A nanobody against the pyocin activator protein PrtN

The nanobody in this design series covers a mostly helical surface of its target, the pyocin activator protein PrtN. That surface takes in a helix near the N-terminus, the end of another helix with the loop that follows it, and a stretch near the C-terminus.

Target sequence: MSNTFAMLLAKHKATSLSLTEVREGYFPHLKTDKSLRALITKGEIKLPTFKAHPSRVAPLRVRVEDLATYLDTQAQTAA

Starting nanobody: QVQLQESGGGLVQPGGSLRLSCAASGTDAGFINVGWYRQAPGKERELVASINPLGVADYAESVEGRFTISRDNVKNTLYLQMNSLKPEDTAMYYCRDFVDKSWGQGTQVTVSS

Backbone model:
Amino acid sequence: MSNTFAMLLAKHKATSLSLTEVREGYFPHLKTDKSLRALITKGEIKLPTFKAHPSRVAPLRVRVEDLATYLDTQAQTAA
Amino acid sequence: QVQLQESGGGLVQPGGSLRLSCAASGTDAGFINVGWYRQAPGKERELVASINPLGVADYAESVEGRFTISRDNVKNTLYLQMNSLKPEDTAMYYCRDFVDKSWGQGTQVTVSS
Repeated sequence: MSNTFAMLLAKHKATSLSLTEVREGYFPHLKTDKSLRALITKGEIKLPTFKAHPSRVAPLRVRVEDLATYLDTQAQTAA
Repeated sequence: QVQLQESGGGLVQPGGSLRLSCAASGTDAGFINVGWYRQAPGKERELVASINPLGVADYAESVEGRFTISRDNVKNTLYLQMNSLKPEDTAMYYCRDFVDKSWGQGTQVTVSS
């Protein structure tokens, strides 16, 4: 378990987050969930998503482990 | 349950510098993604700078090159170094914890000749 993953688990006390939670907490410059979803779909934000239920209308979620990987990758690239 | 307290504001002449601090207290959840907003009279709050837990910072175009955000994860303290201040930087400055969705009470920065 990475240090970033452990930190996010302790903070969120959950293994996944809604797309809204991810946007508000980690992409505050994006004003809508649609904007975040579009950037993810285009591959500009390399963040895997999933649906907890096999339904076309089920909301997208993000695994905390994948968010941690994204943040670690950002730090390496920014350095 | 996080309490945020800003400090370091004041009155300064154009071209001057100020360093703002934001201290977190309450439950022992450290900062994750945090930043500074400002609100001038009659305007909406605007995001000025943010920094993630690994130190990656982002800035509004209007302050890039003049302001530096930093954090001390041991002290749970967020800083904003403001250099080359201009009258348009006059505003109430607020600390924001994006994950806890917490705001501080604000610290006033006034830049006037």

Nothing here has been assayed, and every structure and every effect on binding is a model's prediction. Residues are numbered sequentially along each chain, without an antibody numbering scheme.

At the start, the nanobody's first binding loop, CDR1, meets target M7, K11, G25 and Y26. CDR2 reaches target M7 and the stretch from L71 to A78, while CDR3 lies against target K11, H12 and the region from E24 to P28. Each step alters the best design so far, called the parent, and every change is in the nanobody.

Step 1 makes N52Y in CDR2 and F98S in CDR3. Per the model, the pair probably impairs recognition of the target severely. In the parent, N52 only grazes target L71, whereas F98 rests on target G25 and P28. The variant cannot be placed reliably, so its contacts are unknown. Losing the ring at 98 is a plausible cause, but so is the added bulk at 52.

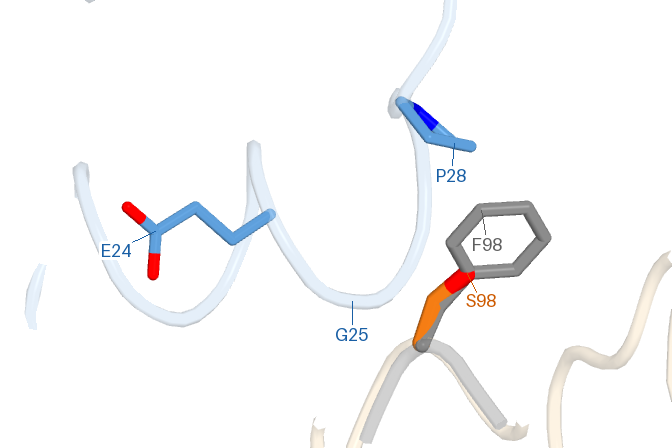
F98S beside target E24, G25 and P28, with the old side chain in gray, the new one in orange and target residues in blue. The close-ups each come from a single predicted structure, whose polar contacts are dashed; the description keeps to bonds found in a majority of the models.

Step 2 combines I32L in CDR1 with L54G in CDR2, and the predicted binding affinity declines. The parent's I32 sits against target M7, K11 and Y26, and its L54 against target L71, D72 and A75. Leucine branches at a different carbon from isoleucine, and glycine has no side chain, so either patch could loosen. No dependable structure emerges to tell us which.

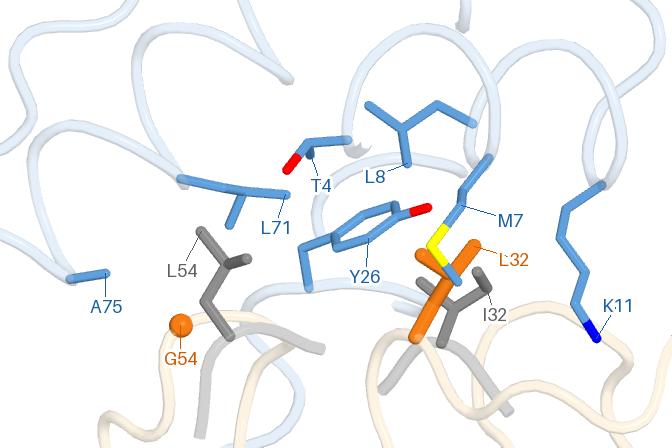
I32L and L54G with target M7, L8, K11, Y26, L71 and A75.

Step 3 makes G30A and N33L in CDR1. The modelled interaction loses a great deal of strength against the parent, and its geometry becomes uncertain. Before the change, G30 makes a backbone hydrogen bond to target K11, while N33 hydrogen-bonds to the backbone of target G25 and leans on Y26. Leucine's side chain cannot form such a bond, which may explain the loss, although alanine could also restrict the loop's shape.

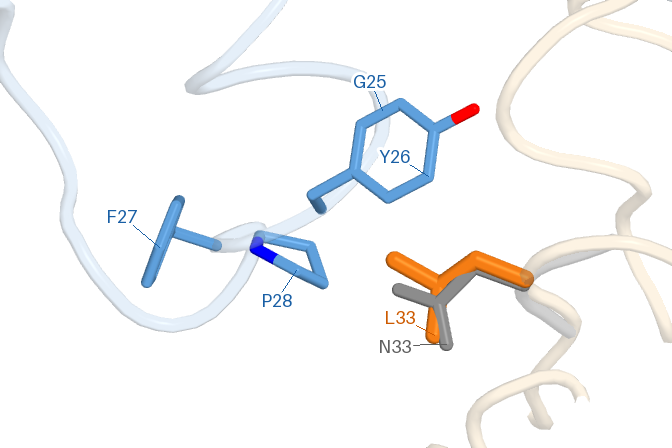
N33L near target G25, Y26, F27 and P28.

Step 4 pairs I32Y with V99D in CDR3. According to the model, recognition probably suffers badly, and no clear binding arrangement is found. Both original side chains touch target K11 and Y26, and V99 also meets target H12. Tyrosine may be too large here, and aspartate is costly to shield from water even near a lysine.

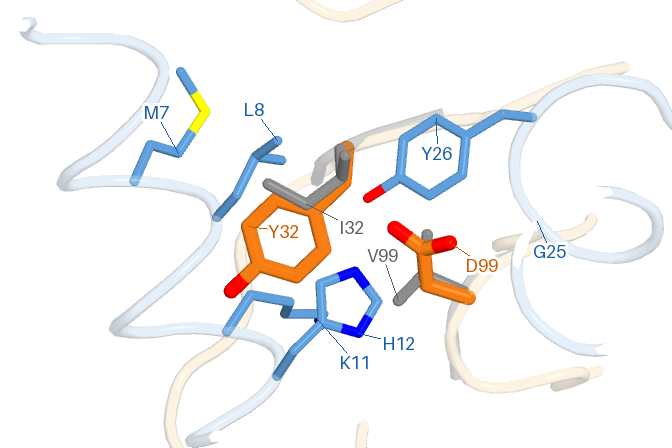
I32Y and V99D laid onto the parent's pose, among target M7, K11, H12 and Y26.

Step 5 makes V99R alone, and the computed affinity declines steeply. A long, positive side chain replaces the compact valine next to target K11, H12 and Y26. Crowding and repulsion from the lysine are reasonable guesses, though the model offers no trustworthy complex to check them against.

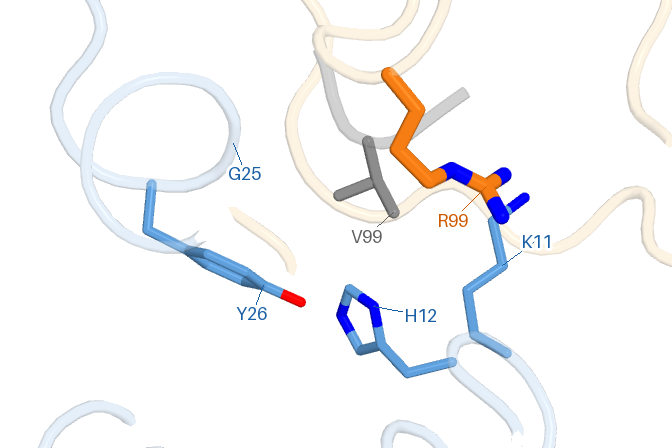
V99R laid onto the parent's pose, with target K11, H12, G25 and Y26.

Step 6 makes A29S in CDR1 and S50T in CDR2. The predicted interaction gains strength over the parent. Neither original residue has a consistent contact, and afterward S29 just brushes target K11 and T50 target P28. Such faint contacts do not explain the gain. Both changes are carried forward.

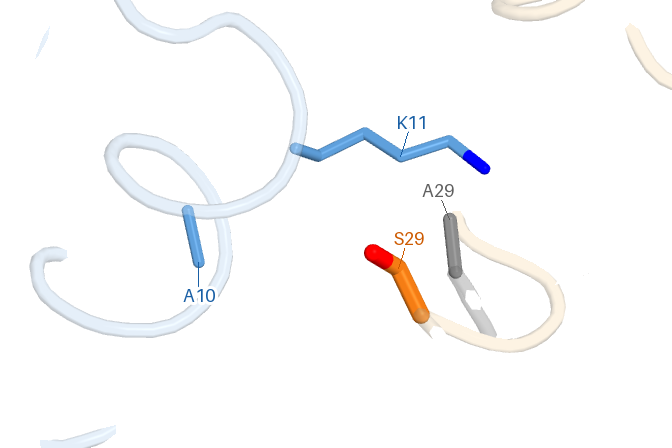
A29S beside target A10 and K11.

Step 7 makes F98Y, which in the model probably does great harm to recognition. The ring that lies on target G25 and P28 acquires only a hydroxyl group, yet the nanobody no longer settles into a credible position. The site may lack either room or a hydrogen-bonding partner for that group.

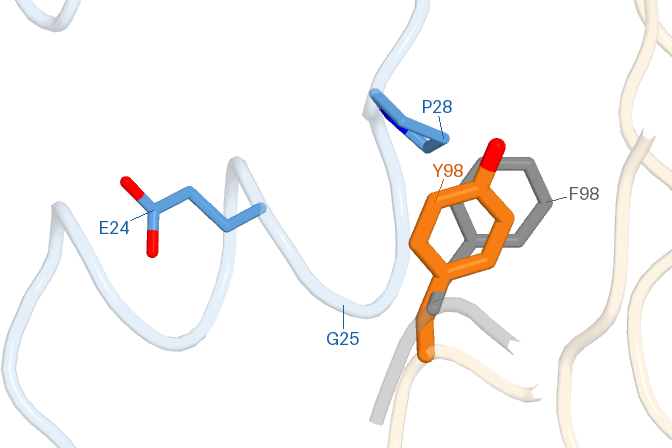
F98Y next to target E24, G25 and P28.

Step 8 makes F98W, and the expected affinity falls sharply, again without a reliable structure. Tryptophan offers target G25 and P28 a broader ring system with a polar NH. Read alongside tyrosine, and more cautiously the serine of step 1, this suggests that the site suits the particular size and nonpolar character of phenylalanine.

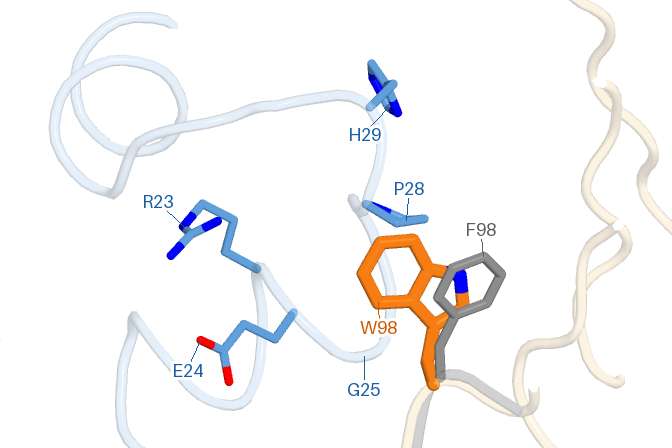
F98W laid onto the parent's pose, near target R23, E24, G25, P28 and H29.

Step 9 makes V99I, and the modelled interaction is stronger than the parent's. In this parent, valine touches target K11 and Y26. Isoleucine keeps both and also reaches target H12 and G25. Its extra carbon probably fills spare space while keeping the position nonpolar, as aspartate and arginine do not. V99I joins the parent.

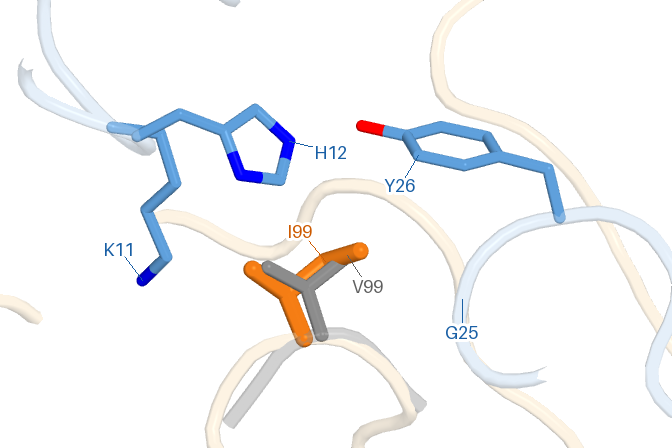
V99I among target K11, H12, G25 and Y26.

Step 10 combines G30F in CDR1 with P53V in CDR2. Per the model, they probably enhance recognition. The parent's glycine makes only glancing contact with target K11, whereas F30 lies across target M7, A10 and K11 and makes a backbone hydrogen bond to K11. V53 touches target M7, as proline does.

Other contacts shift too. Nanobody D28 gains a backbone hydrogen bond to target K11 and a salt bridge with target K13, nanobody I32 reaches target L8, and nanobody D100 loses its salt bridge with target K11. Covering nonpolar helix surface with a ring is an appealing explanation, but the two changes are not tested separately. Both are kept.

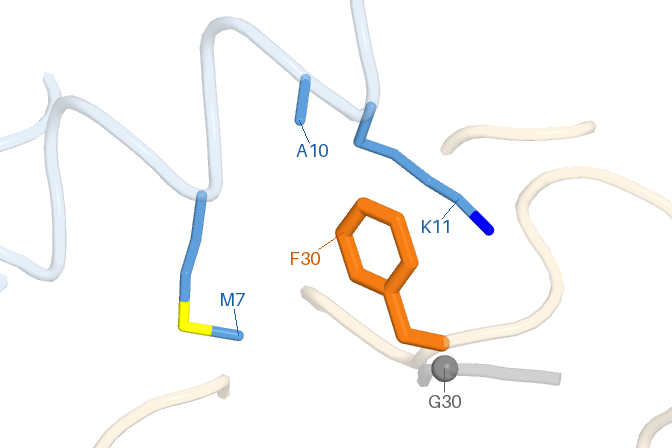
G30F alongside target M7, A10 and K11.

Step 11 makes D28G, and the predicted affinity holds roughly steady. Glycine retains the backbone hydrogen bond to target K11 but gives up the salt bridge with target K13. That bridge seems to add little, as is common for charge pairs exposed to water. The parent keeps D28.

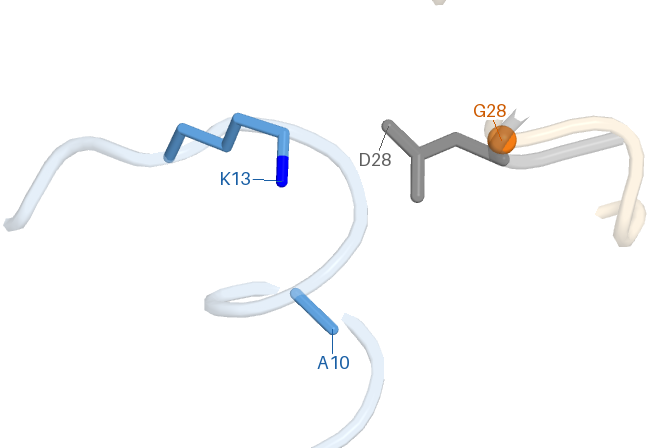
D28G near target A10 and K13.

Step 12 makes I99V, and the computed interaction loses strength against the parent. Valine still meets target K11, H12 and Y26 but falls short of G25. This mirrors step 9 in a different background, supporting the idea that isoleucine's extra reach matters.

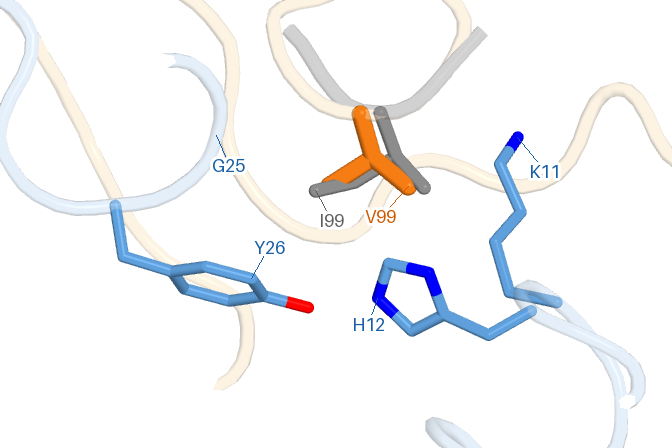
I99V with target K11, H12, G25 and Y26.

Step 13 makes N33K and F98A. The model indicates that recognition is probably much impaired, and it cannot position the variant with confidence. In the parent, both residues meet target G25, N33 through a hydrogen bond and F98 through packing. Lysine may be too long to reproduce the bond, and alanine too small to cover target G25 and P28.

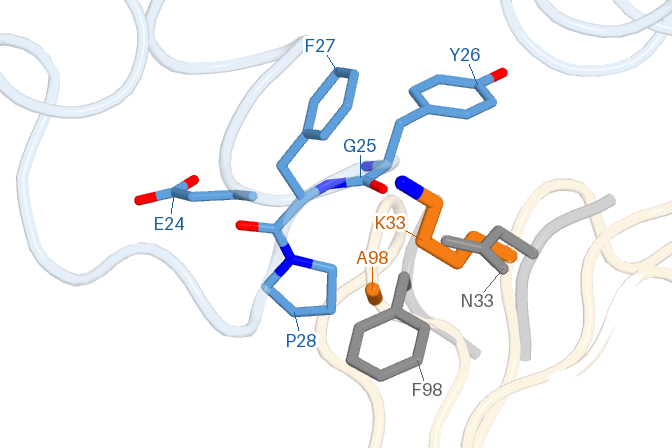
N33K and F98A laid onto the parent's pose, along target E24 to P28.

Step 14 pairs N33K with D97G in CDR3, and the predicted affinity drops steeply, leaving the new contacts unresolved. Besides replacing the asparagine that bonds to target G25, this removes the salt bridge that D97 makes with target K11 in the current parent. Every variant lacking N33 fares very poorly, but each carries a second change, so its importance remains an inference.

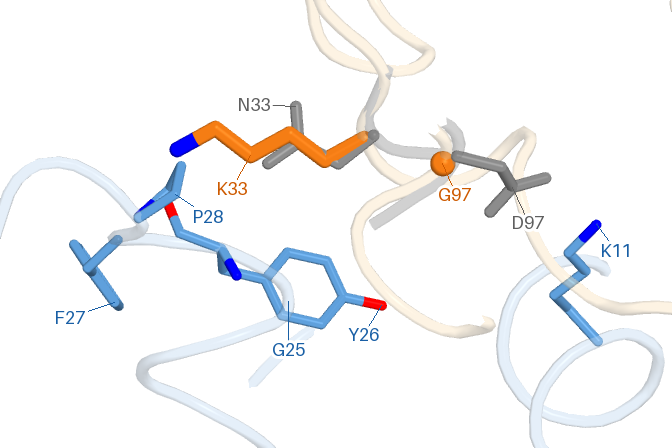
N33K and D97G laid onto the parent's pose, with target K11 and G25 to P28.

Step 15 makes F30G and I32L, and the modelled interaction is far weaker than the parent's. G30 keeps the backbone hydrogen bond to target K11, but the ring's packing is gone. L32 touches only target K11, losing M7, L8 and Y26. Nanobody D28 and D97 also lose their bonds to the target, while D100 regains its salt bridge with target K11. CDR1 appears to lose much of its hold on the helix, though neither change can be singled out.

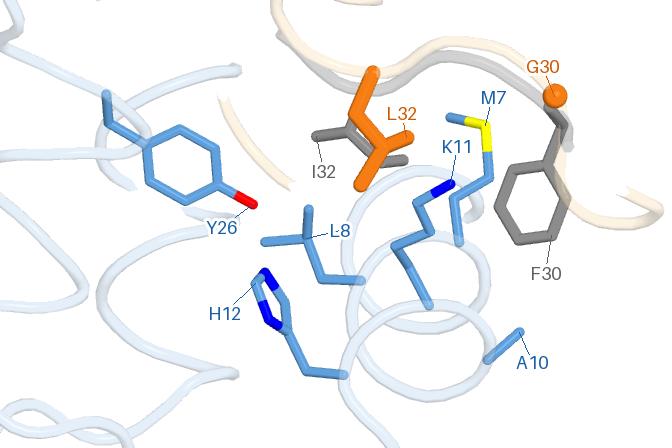
F30G and I32L beside target M7, L8, A10, K11 and Y26.

Step 16 combines I32H with V56P in CDR2. Per the model, this probably impairs recognition greatly, and no convincing complex results. Histidine brings a polar ring to where isoleucine meets target M7, L8, K11 and Y26. Proline may distort the backbone where valine rests on target Q74, A75 and A78. Either could be responsible.

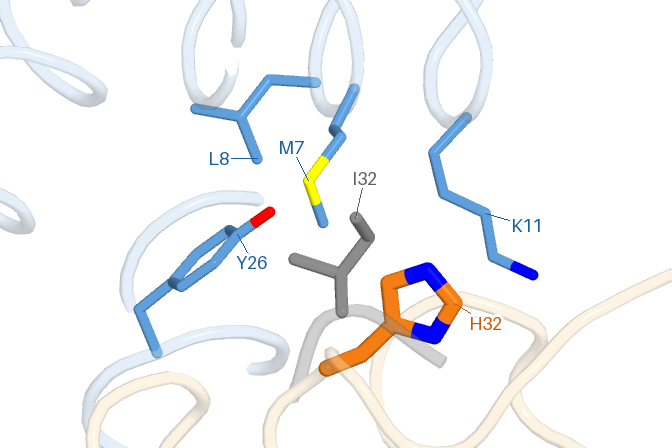
I32H among target M7, L8, K11 and Y26.

The best design overall comes from step 10. It carries A29S, G30F, S50T, P53V and V99I, has a confidently modelled interface, and is predicted to bind far better than the starting nanobody.

Final sequence: QVQLQESGGGLVQPGGSLRLSCAASGTDSFFINVGWYRQAPGKERELVATINVLGVADYAESVEGRFTISRDNVKNTLYLQMNSLKPEDTAMYYCRDFIDKSWGQGTQVTVSS

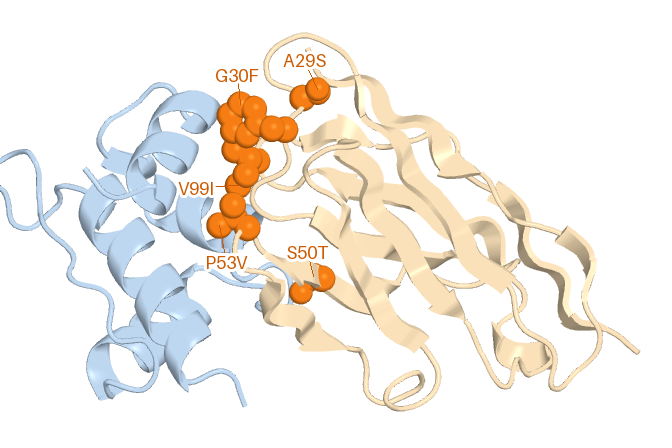
The whole final complex, with the target in pale blue, the nanobody in pale orange and the side chains that differ from the start as orange spheres.

For this target, the predictions favor closely fitted nonpolar side chains over target M7, L8, K11, G25, Y26 and P28. The clearest preferences, each isolated by single changes, are phenylalanine at nanobody position 98 and isoleucine at 99. Paired changes also support phenylalanine at 30, isoleucine at 32 and asparagine at 33 for its bond to the target backbone. They likewise favor keeping L54 and V56 against the target's C-terminal stretch.

Around this core, nanobody D97 and K101 pair with target K11 and E24, N52 hydrogen-bonds to target Q74, and framework L47 covers target P28 and H29, although none is tested alone. The salt bridge to target K13 looks dispensable. The predictions disfavor charge at 99, larger or more polar rings at 98 and, less certainly, any reshaping of 32 or 33 or trimming of the side chains that pack on the target.